# Editing a minibinder against a molybdopterin synthase sulfur carrier subunit

The target was the molybdopterin synthase sulfur carrier subunit from Betaproteobacteria.

Target sequence: MPKINLRLFALLREQTGVDRESLQTSAQSVAALRAELVQRGGAWASLQESARFKAAINQTLAGEDHAIQDGDEVAFFPPVTGG

Starting binder: DNLSDSEIHNISSETISDVRKEDLEVFKKLVKAAKEDDLEKIINLLIEFVKKKKKPKLVKKLEIVLELIKDPKMYDRIMTMNKIIINYFAQKLQ

Predicted starting complex, target first:
Amino acid sequence: MPKINLRLFALLREQTGVDRESLQTSAQSVAALRAELVQRGGAWASLQESARFKAAINQTLAGEDHAIQDGDEVAFFPPVTGG
Amino acid sequence: DNLSDSEIHNISSETISDVRKEDLEVFKKLVKAAKEDDLEKIINLLIEFVKKKKKPKLVKKLEIVLELIKDPKMYDRIMTMNKIIINYFAQKLQ
């Protein structure tokens, strides 16, 4: 199973208490990973709202269909303002 | 004088967006500093830009950020946050 490095920022980090997490996942896309994390419940449920939390793979913005590979750093963060 | 992760993200996002729109030469310096992982230079460039805009409350907040990054964990988090934002606006040049 692929192993990824999860990074959370801003409100999501504040509410989950997670800065970094190593995660084994069968998710093959940002959307699939988002859905997996949402099922944890609690503060993680806010990830359901993809308009509120964007994804970056290896520090570059990634769309919902973007593939996830072993060793990827996947970050979730609020939208960049002014954009 | 305390800034949350959310507030720091918003400050960086809004200020970097304004730099990209208003001063492309400073934005190019931000991109270079981000490639060099030089967060102190990033924050100082933002401070200089905001001083020219006559926003003293925002200058004070950025000076607080400059003190916060003396902590290595804060440096790492804020550096990554700013790289993602800078990379986002650099891609929008294309």

Every structure and outcome here was a computational prediction, with nothing measured in a laboratory.

## 1. Positions 5 and 77

With asparagine in place of Asp5 and isoleucine in place of Arg77, binding was predicted to weaken. Binder Asp5, in helix 1, had formed a salt bridge with target Arg13, and binder Arg77, in helix 5, with target Asp19. The neutral replacements lost both, which probably outweighed Ile77's new contact with target Phe9. The starting design remained the baseline.

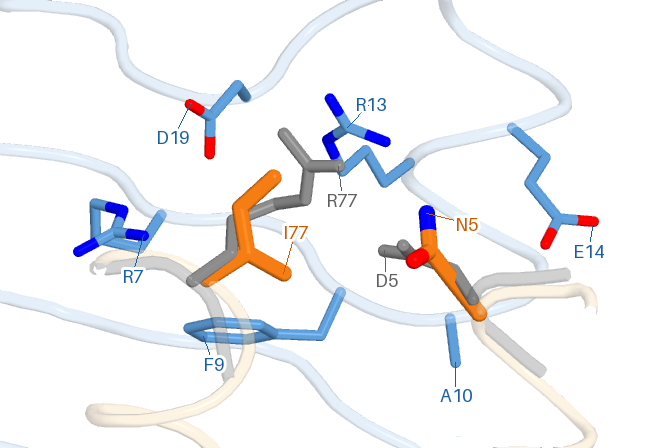
Asn5 and Ile77 near target Phe9, Arg13, Glu14 and Asp19, with old side chains gray, new ones orange and target residues blue. Only one of the repeated predictions is pictured each time, with dashes for its possible hydrogen bonds; some don't hold up in repeat predictions, and the text doesn't count them.

## 2. Positions 84 and 92

The variant with lysine in place of Ile84 and arginine in place of Lys92 was a far weaker predicted binder, without a reliable pose. Ile84 had rested against target Ala56, Gln59 and Phe77, whereas Lys92 had no lasting partner. A charge in that largely nonpolar patch was the likelier problem. Both edits were dropped.

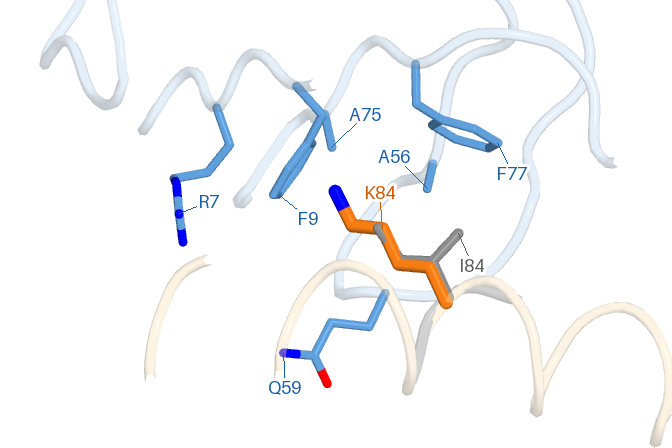
Lys84 laid onto the earlier pose, near target Ala56, Gln59 and Phe77.

## 3. Positions 83 and 85

Following the introduction of glutamine in place of Lys83 and arginine in place of Ile85, predicted binding was sharply reduced. No dependable pose emerged, and the pair was discarded. Lys83 had hydrogen-bonded to target Gln59, and Ile85 had leaned on target Val80. Arginine's charge may have suited valine poorly, but either edit could have been responsible.

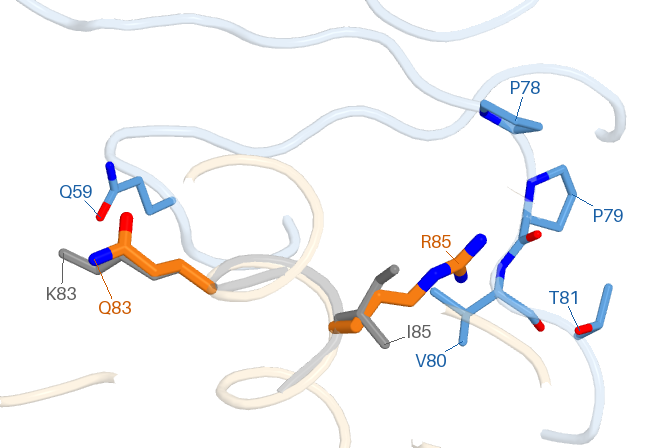
Gln83 and Arg85 laid onto the earlier pose, near target Gln59 and Val80.

## 4. Positions 9 and 80

Carrying aspartate in place of His9 and valine in place of Thr80, the binder was expected to attach far less firmly. Its placement was uncertain, and neither edit was kept. Binder His9 had touched target Ala10 and Pro78, and Thr80 had touched target Phe9. Exchanging a ring for a short, charged group beside nonpolar residues was a plausible cause.

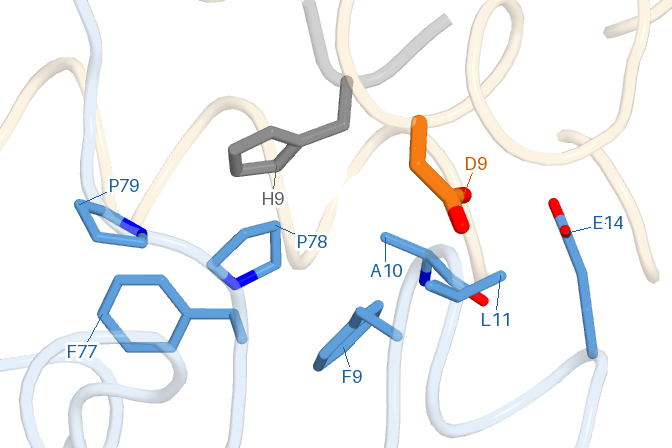
Asp9 laid onto the earlier pose, near target Phe9, Ala10 and Pro78.

## 5. Position 77

With histidine in place of Arg77, the modelled interface became stronger. Arginine had paired with target Asp19 but also brought positive charge close to target Arg13. Histidine, usually neutral, gave up the salt bridge and lay against target Phe9 and Arg13, while binder Thr80 gained contact with target Arg7. Packing without repulsion may have helped. This variant became the baseline.

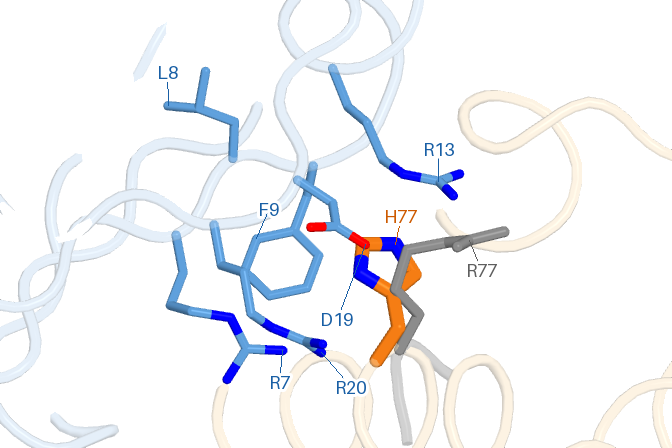
His77 in place of arginine, near target Phe9, Arg13 and Asp19.

## 6. Positions 73 and 87

When the binder received arginine in place of Lys73 and histidine in place of Asn87, predicted binding weakened greatly. Lys73 had only grazed target Arg20, but Asn87 had hydrogen-bonded to the backbone of target Gln59. A bulkier ring might have disrupted that bond, though without a trustworthy pose this remained conjecture. The baseline stood.

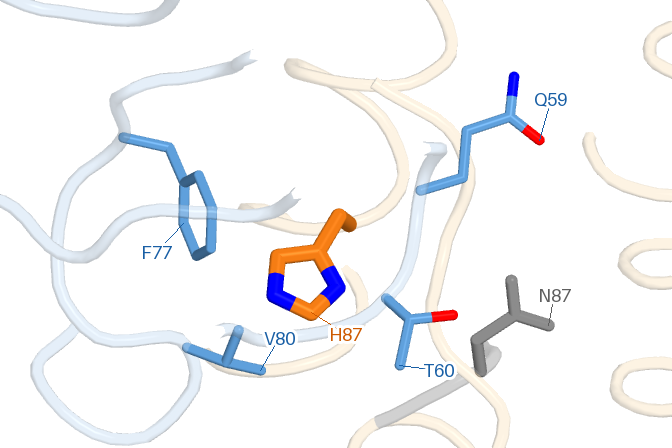
His87 laid onto the earlier pose, near target Gln59 and Thr60.

## 7. Positions 6 and 85

The variant with lysine in place of Ser6 and methionine in place of Ile85 was a much weaker computed binder. Serine's hydrogen bonds to target Glu14 and the backbone of target Leu11 were lost, although the bond from the binder's own backbone to Glu14 survived. Methionine merely brushed target Val80. Either loss could have mattered, and both edits were set aside.

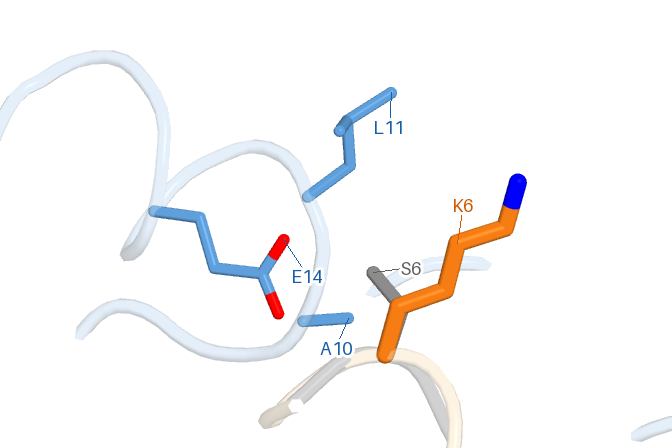
Lys6 in place of serine, near target Ala10, Leu11 and Glu14.

## 8. Position 83

After leucine was put in place of Lys83, predicted binding was greatly reduced. Leucine still touched target Gln59 but could not hydrogen-bond to it, and a new bond between binder His77 and target Asp19 did not compensate. The exposed amide seemed to favor a long, polar neighbor, and lysine stayed.

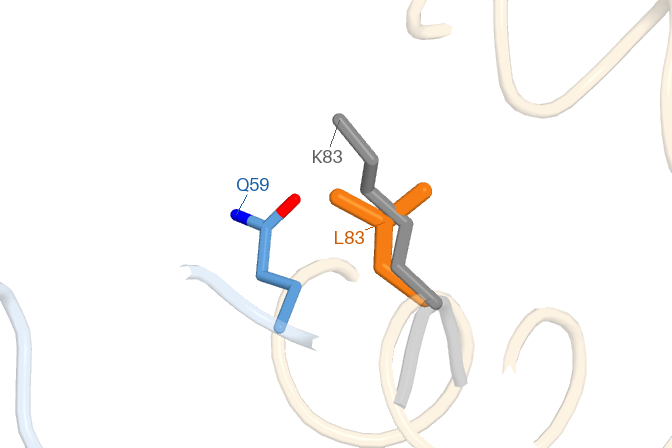
Leu83 in place of lysine, beside target Gln59.

## 9. Positions 9 and 11

Carrying phenylalanine in place of His9 and leucine in place of Ile11, the binder was predicted to attach more firmly. The larger, nonpolar ring kept histidine's contacts with target Ala10 and Pro78 and also reached target Phe77 and Val80. Binder position 11 had no lasting contact either way, so the ring was the likelier contributor, though it was not tested alone. Both edits entered the baseline.

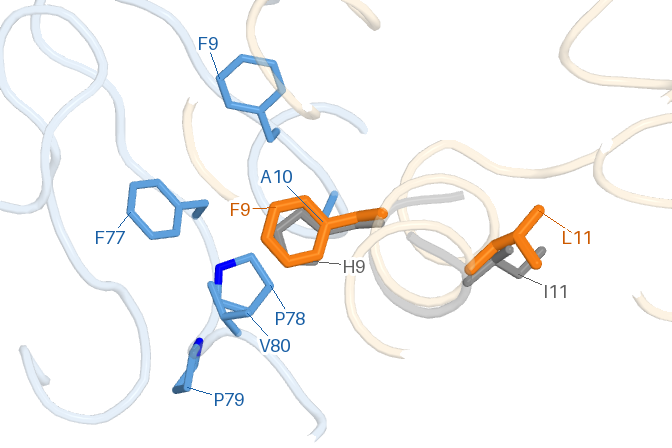
The Phe9 and Leu11 edits, with target Ala10, Phe77, Pro78 and Val80.

## 10. Position 77

With arginine back in place of His77, the computed interface became weaker. The salt bridge to target Asp19 returned, but so did the like charge beside target Arg13, and binder Thr80 lost its packing against target Arg7. As in variant 5, the salt bridge appeared not to repay those costs. Histidine was retained.

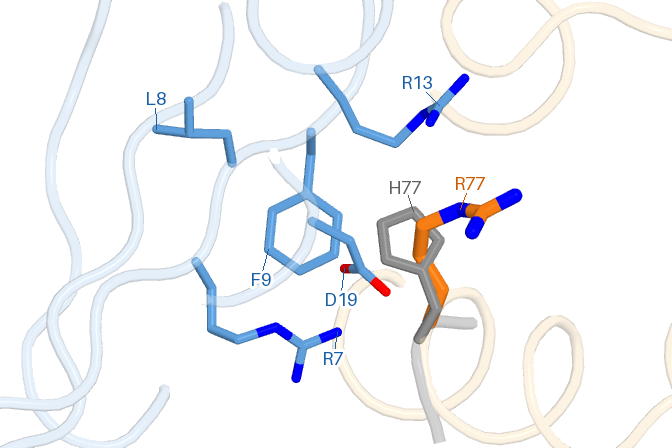
Arg77 in place of histidine, near target Arg7, Phe9, Arg13 and Asp19.

## 11. Position 85

When threonine was introduced in place of Ile85, binding was predicted to weaken. The smaller, more polar side chain scarcely reached target Val80, and binder Ser13 lost its hydrogen bond to the backbone of target Thr81. Isoleucine's branched hydrocarbon probably covered the valine better, and it remained.

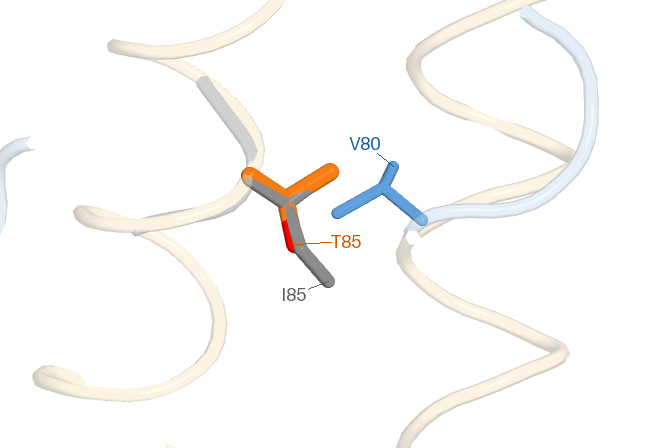
Thr85 in place of isoleucine, beside target Val80.

## 12. Position 54

The variant with glycine in place of Lys54 was about as effective a predicted binder as the baseline. Neither residue engaged the target from this binder loop, which probably explained the tolerance. The edit was not adopted.

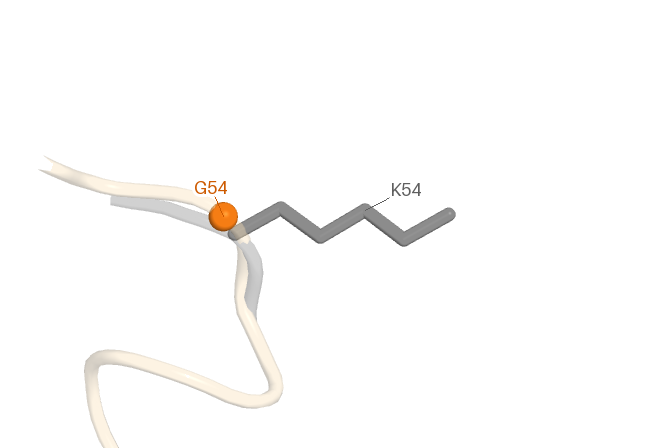
Gly54 in place of lysine, with no target residue close enough to draw.

## 13. Position 84

Following the introduction of leucine in place of Ile84, predicted binding fell steeply. Leucine preserved contacts with target Phe9, Gln59 and Phe77 but missed Ala56. Since these isomers differ only in branching, the site apparently demanded a particular shape as well as nonpolar character. Isoleucine was kept.

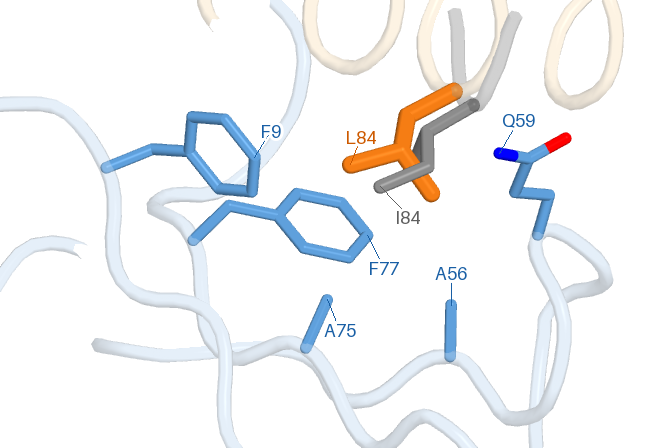
Leu84 in place of isoleucine, near target Phe9, Ala56, Gln59 and Phe77.

## 14. Positions 88 and 89

Carrying isoleucine in place of Tyr88 and glutamine in place of Phe89, the binder was expected to hold on more firmly. Ile88 retained tyrosine's contacts with target Leu61 and Val80 and added target Phe77. Gln89 traded packing on Val80 for a hydrogen bond to the backbone of target Thr81. Either the nonpolar fit or the new bond could have helped, and the pair joined the baseline.

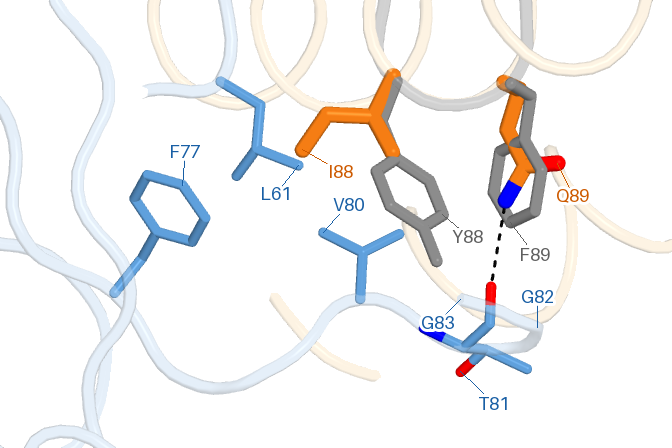
Ile88 and Gln89 near target Leu61, Phe77, Val80 and Thr81.

## 15. Positions 40 and 63

With aspartate in place of Glu40 and lysine in place of Glu63, the modelled interface became weaker. Neither position, in binder helices 3 and 4, held a target contact. Elsewhere, binder Asp5 and Asp76 came near the like charges of target Glu14 and Asp19, and Ser4 and Asp5 lost hydrogen bonds. How the distant edits might have caused this was unclear, and they were dropped.

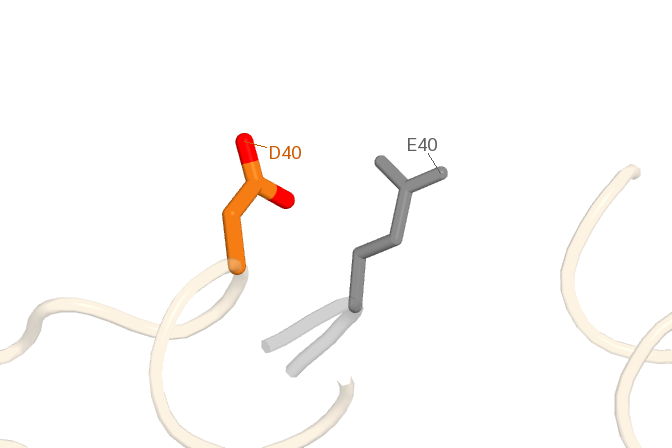
Asp40, with the old binder laid onto the new pose and no target residue close enough to draw.

## 16. Positions 10 and 27

When the binder received aspartate in place of Asn10 and leucine in place of Phe27, predicted binding stayed about the same. Neither position had a steady partner. Hydrogen bonds from binder Ser13 to target Thr81 and from Lys83 to target Gln59 disappeared, so losing the latter was probably not the whole explanation for variant 8. The baseline was unchanged.

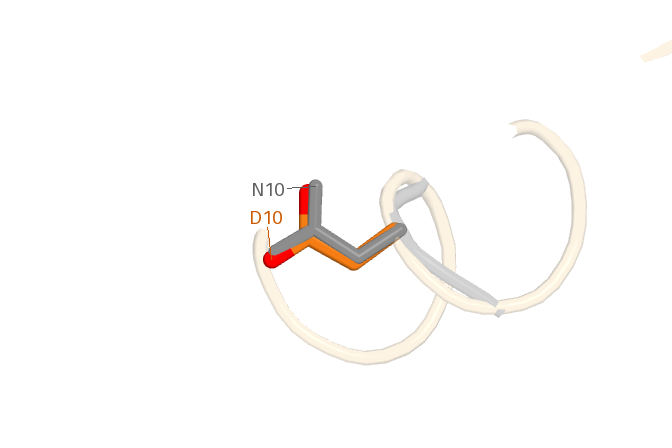
Asp10 in place of asparagine, with no target residue close enough to draw.

## 17. Positions 23 and 39

The variant with asparagine in place of Asp23 and valine in place of Leu39 was a roughly equal binder by prediction. Both positions, in a loop and in helix 3, stayed out of steady contact with the target. Neither edit was carried forward.

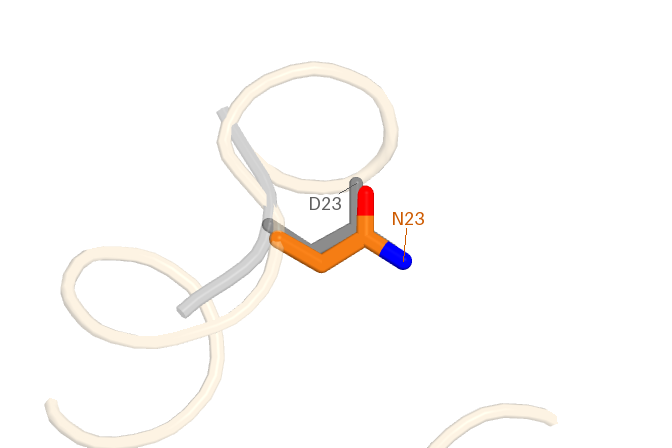
Asn23 in place of aspartate, with no target residue close enough to draw.

## 18. Position 77

After phenylalanine was put in place of His77, predicted binding was markedly reduced. The new ring also lay against target Phe9 and Arg13, so local contacts did not explain the drop. Binder Asp5 and Ser6 loosened their hold on target Ala10, and Asp5 approached the like charge of target Glu14. Avoiding positive charge was apparently insufficient, and histidine's smaller, polar ring may have mattered too. It was retained.

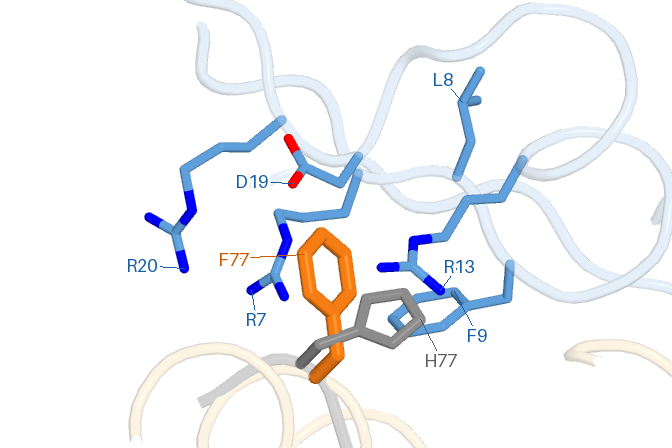
Binder Phe77 in place of histidine, near target Phe9, Arg13 and Asp19.

## 19. Positions 17 and 91

Carrying glycine in place of Ser17 and leucine in place of Gln91, the binder was predicted to attach about as firmly. Serine had rested on target Thr81, whereas glycine only skimmed the target's tail. Leucine lost glutamine's faint contact with target Thr60 and Leu61. Binder Lys83 and Gln89 also lost their hydrogen bonds, suggesting that these were not indispensable. The baseline was kept.

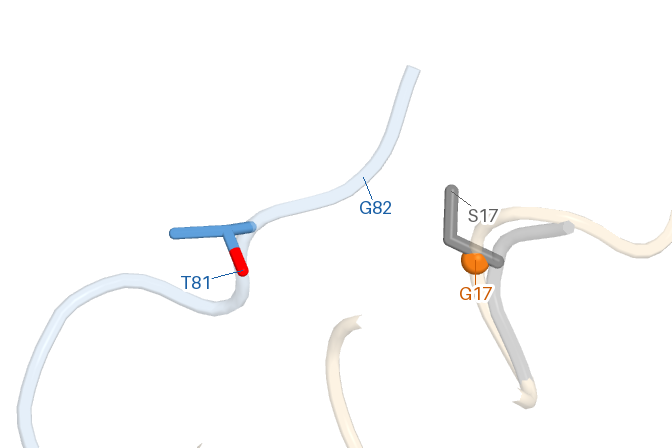
Gly17 in place of serine, near target Thr81 and Gly82.

## What the predictions favored

The best design was variant 14, carrying Phe9, Leu11, His77, Ile88 and Gln89. Its predicted binding was far better than the starting design's, and its interface was modelled with confidence.

Final binder: DNLSDSEIFNLSSETISDVRKEDLEVFKKLVKAAKEDDLEKIINLLIEFVKKKKKPKLVKKLEIVLELIKDPKMYDHIMTMNKIIINIQAQKLQ

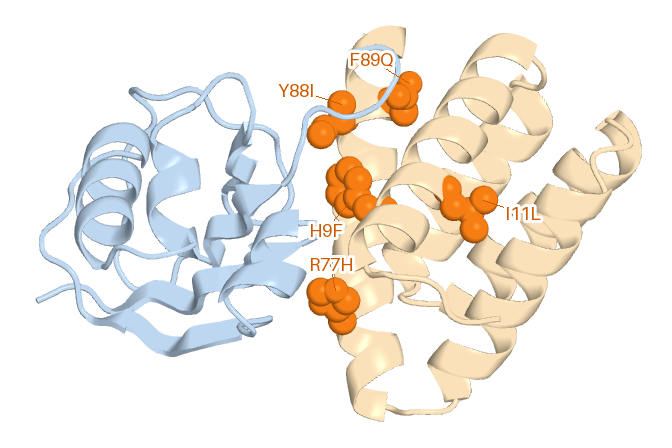
The whole final complex, with the target pale blue, the binder pale orange and side chains that differ from the start as orange spheres.

The predictions favored nonpolar cover from binder helices 1 and 5 over target Phe9, Ala56, Leu61, Phe77, Pro78 and Val80. The best design supplied this mainly through phenylalanine at binder position 9, methionine at 81 and isoleucines at 84, 85 and 88. Shape seemed especially important at 84, and histidine was preferred at 77, beside target Phe9 and Arg13.

Polar side chains surrounded this core. Binder Asp5 and Ser6 engaged target Arg13 and Glu14, Asp76 paired with target Arg7 and Arg20, Lys83 and Asn87 met target Gln59, and Ser13 and Gln89 bonded to target Thr81. Most of these were never edited alone, so their individual worth remained uncertain.

The predictions argued against leucine at binder position 83 or 84, threonine at 85, and arginine or phenylalanine at 77. Less directly, through paired edits, they also disfavored charged side chains at 9, 84 and 85, where the target's surface was largely nonpolar.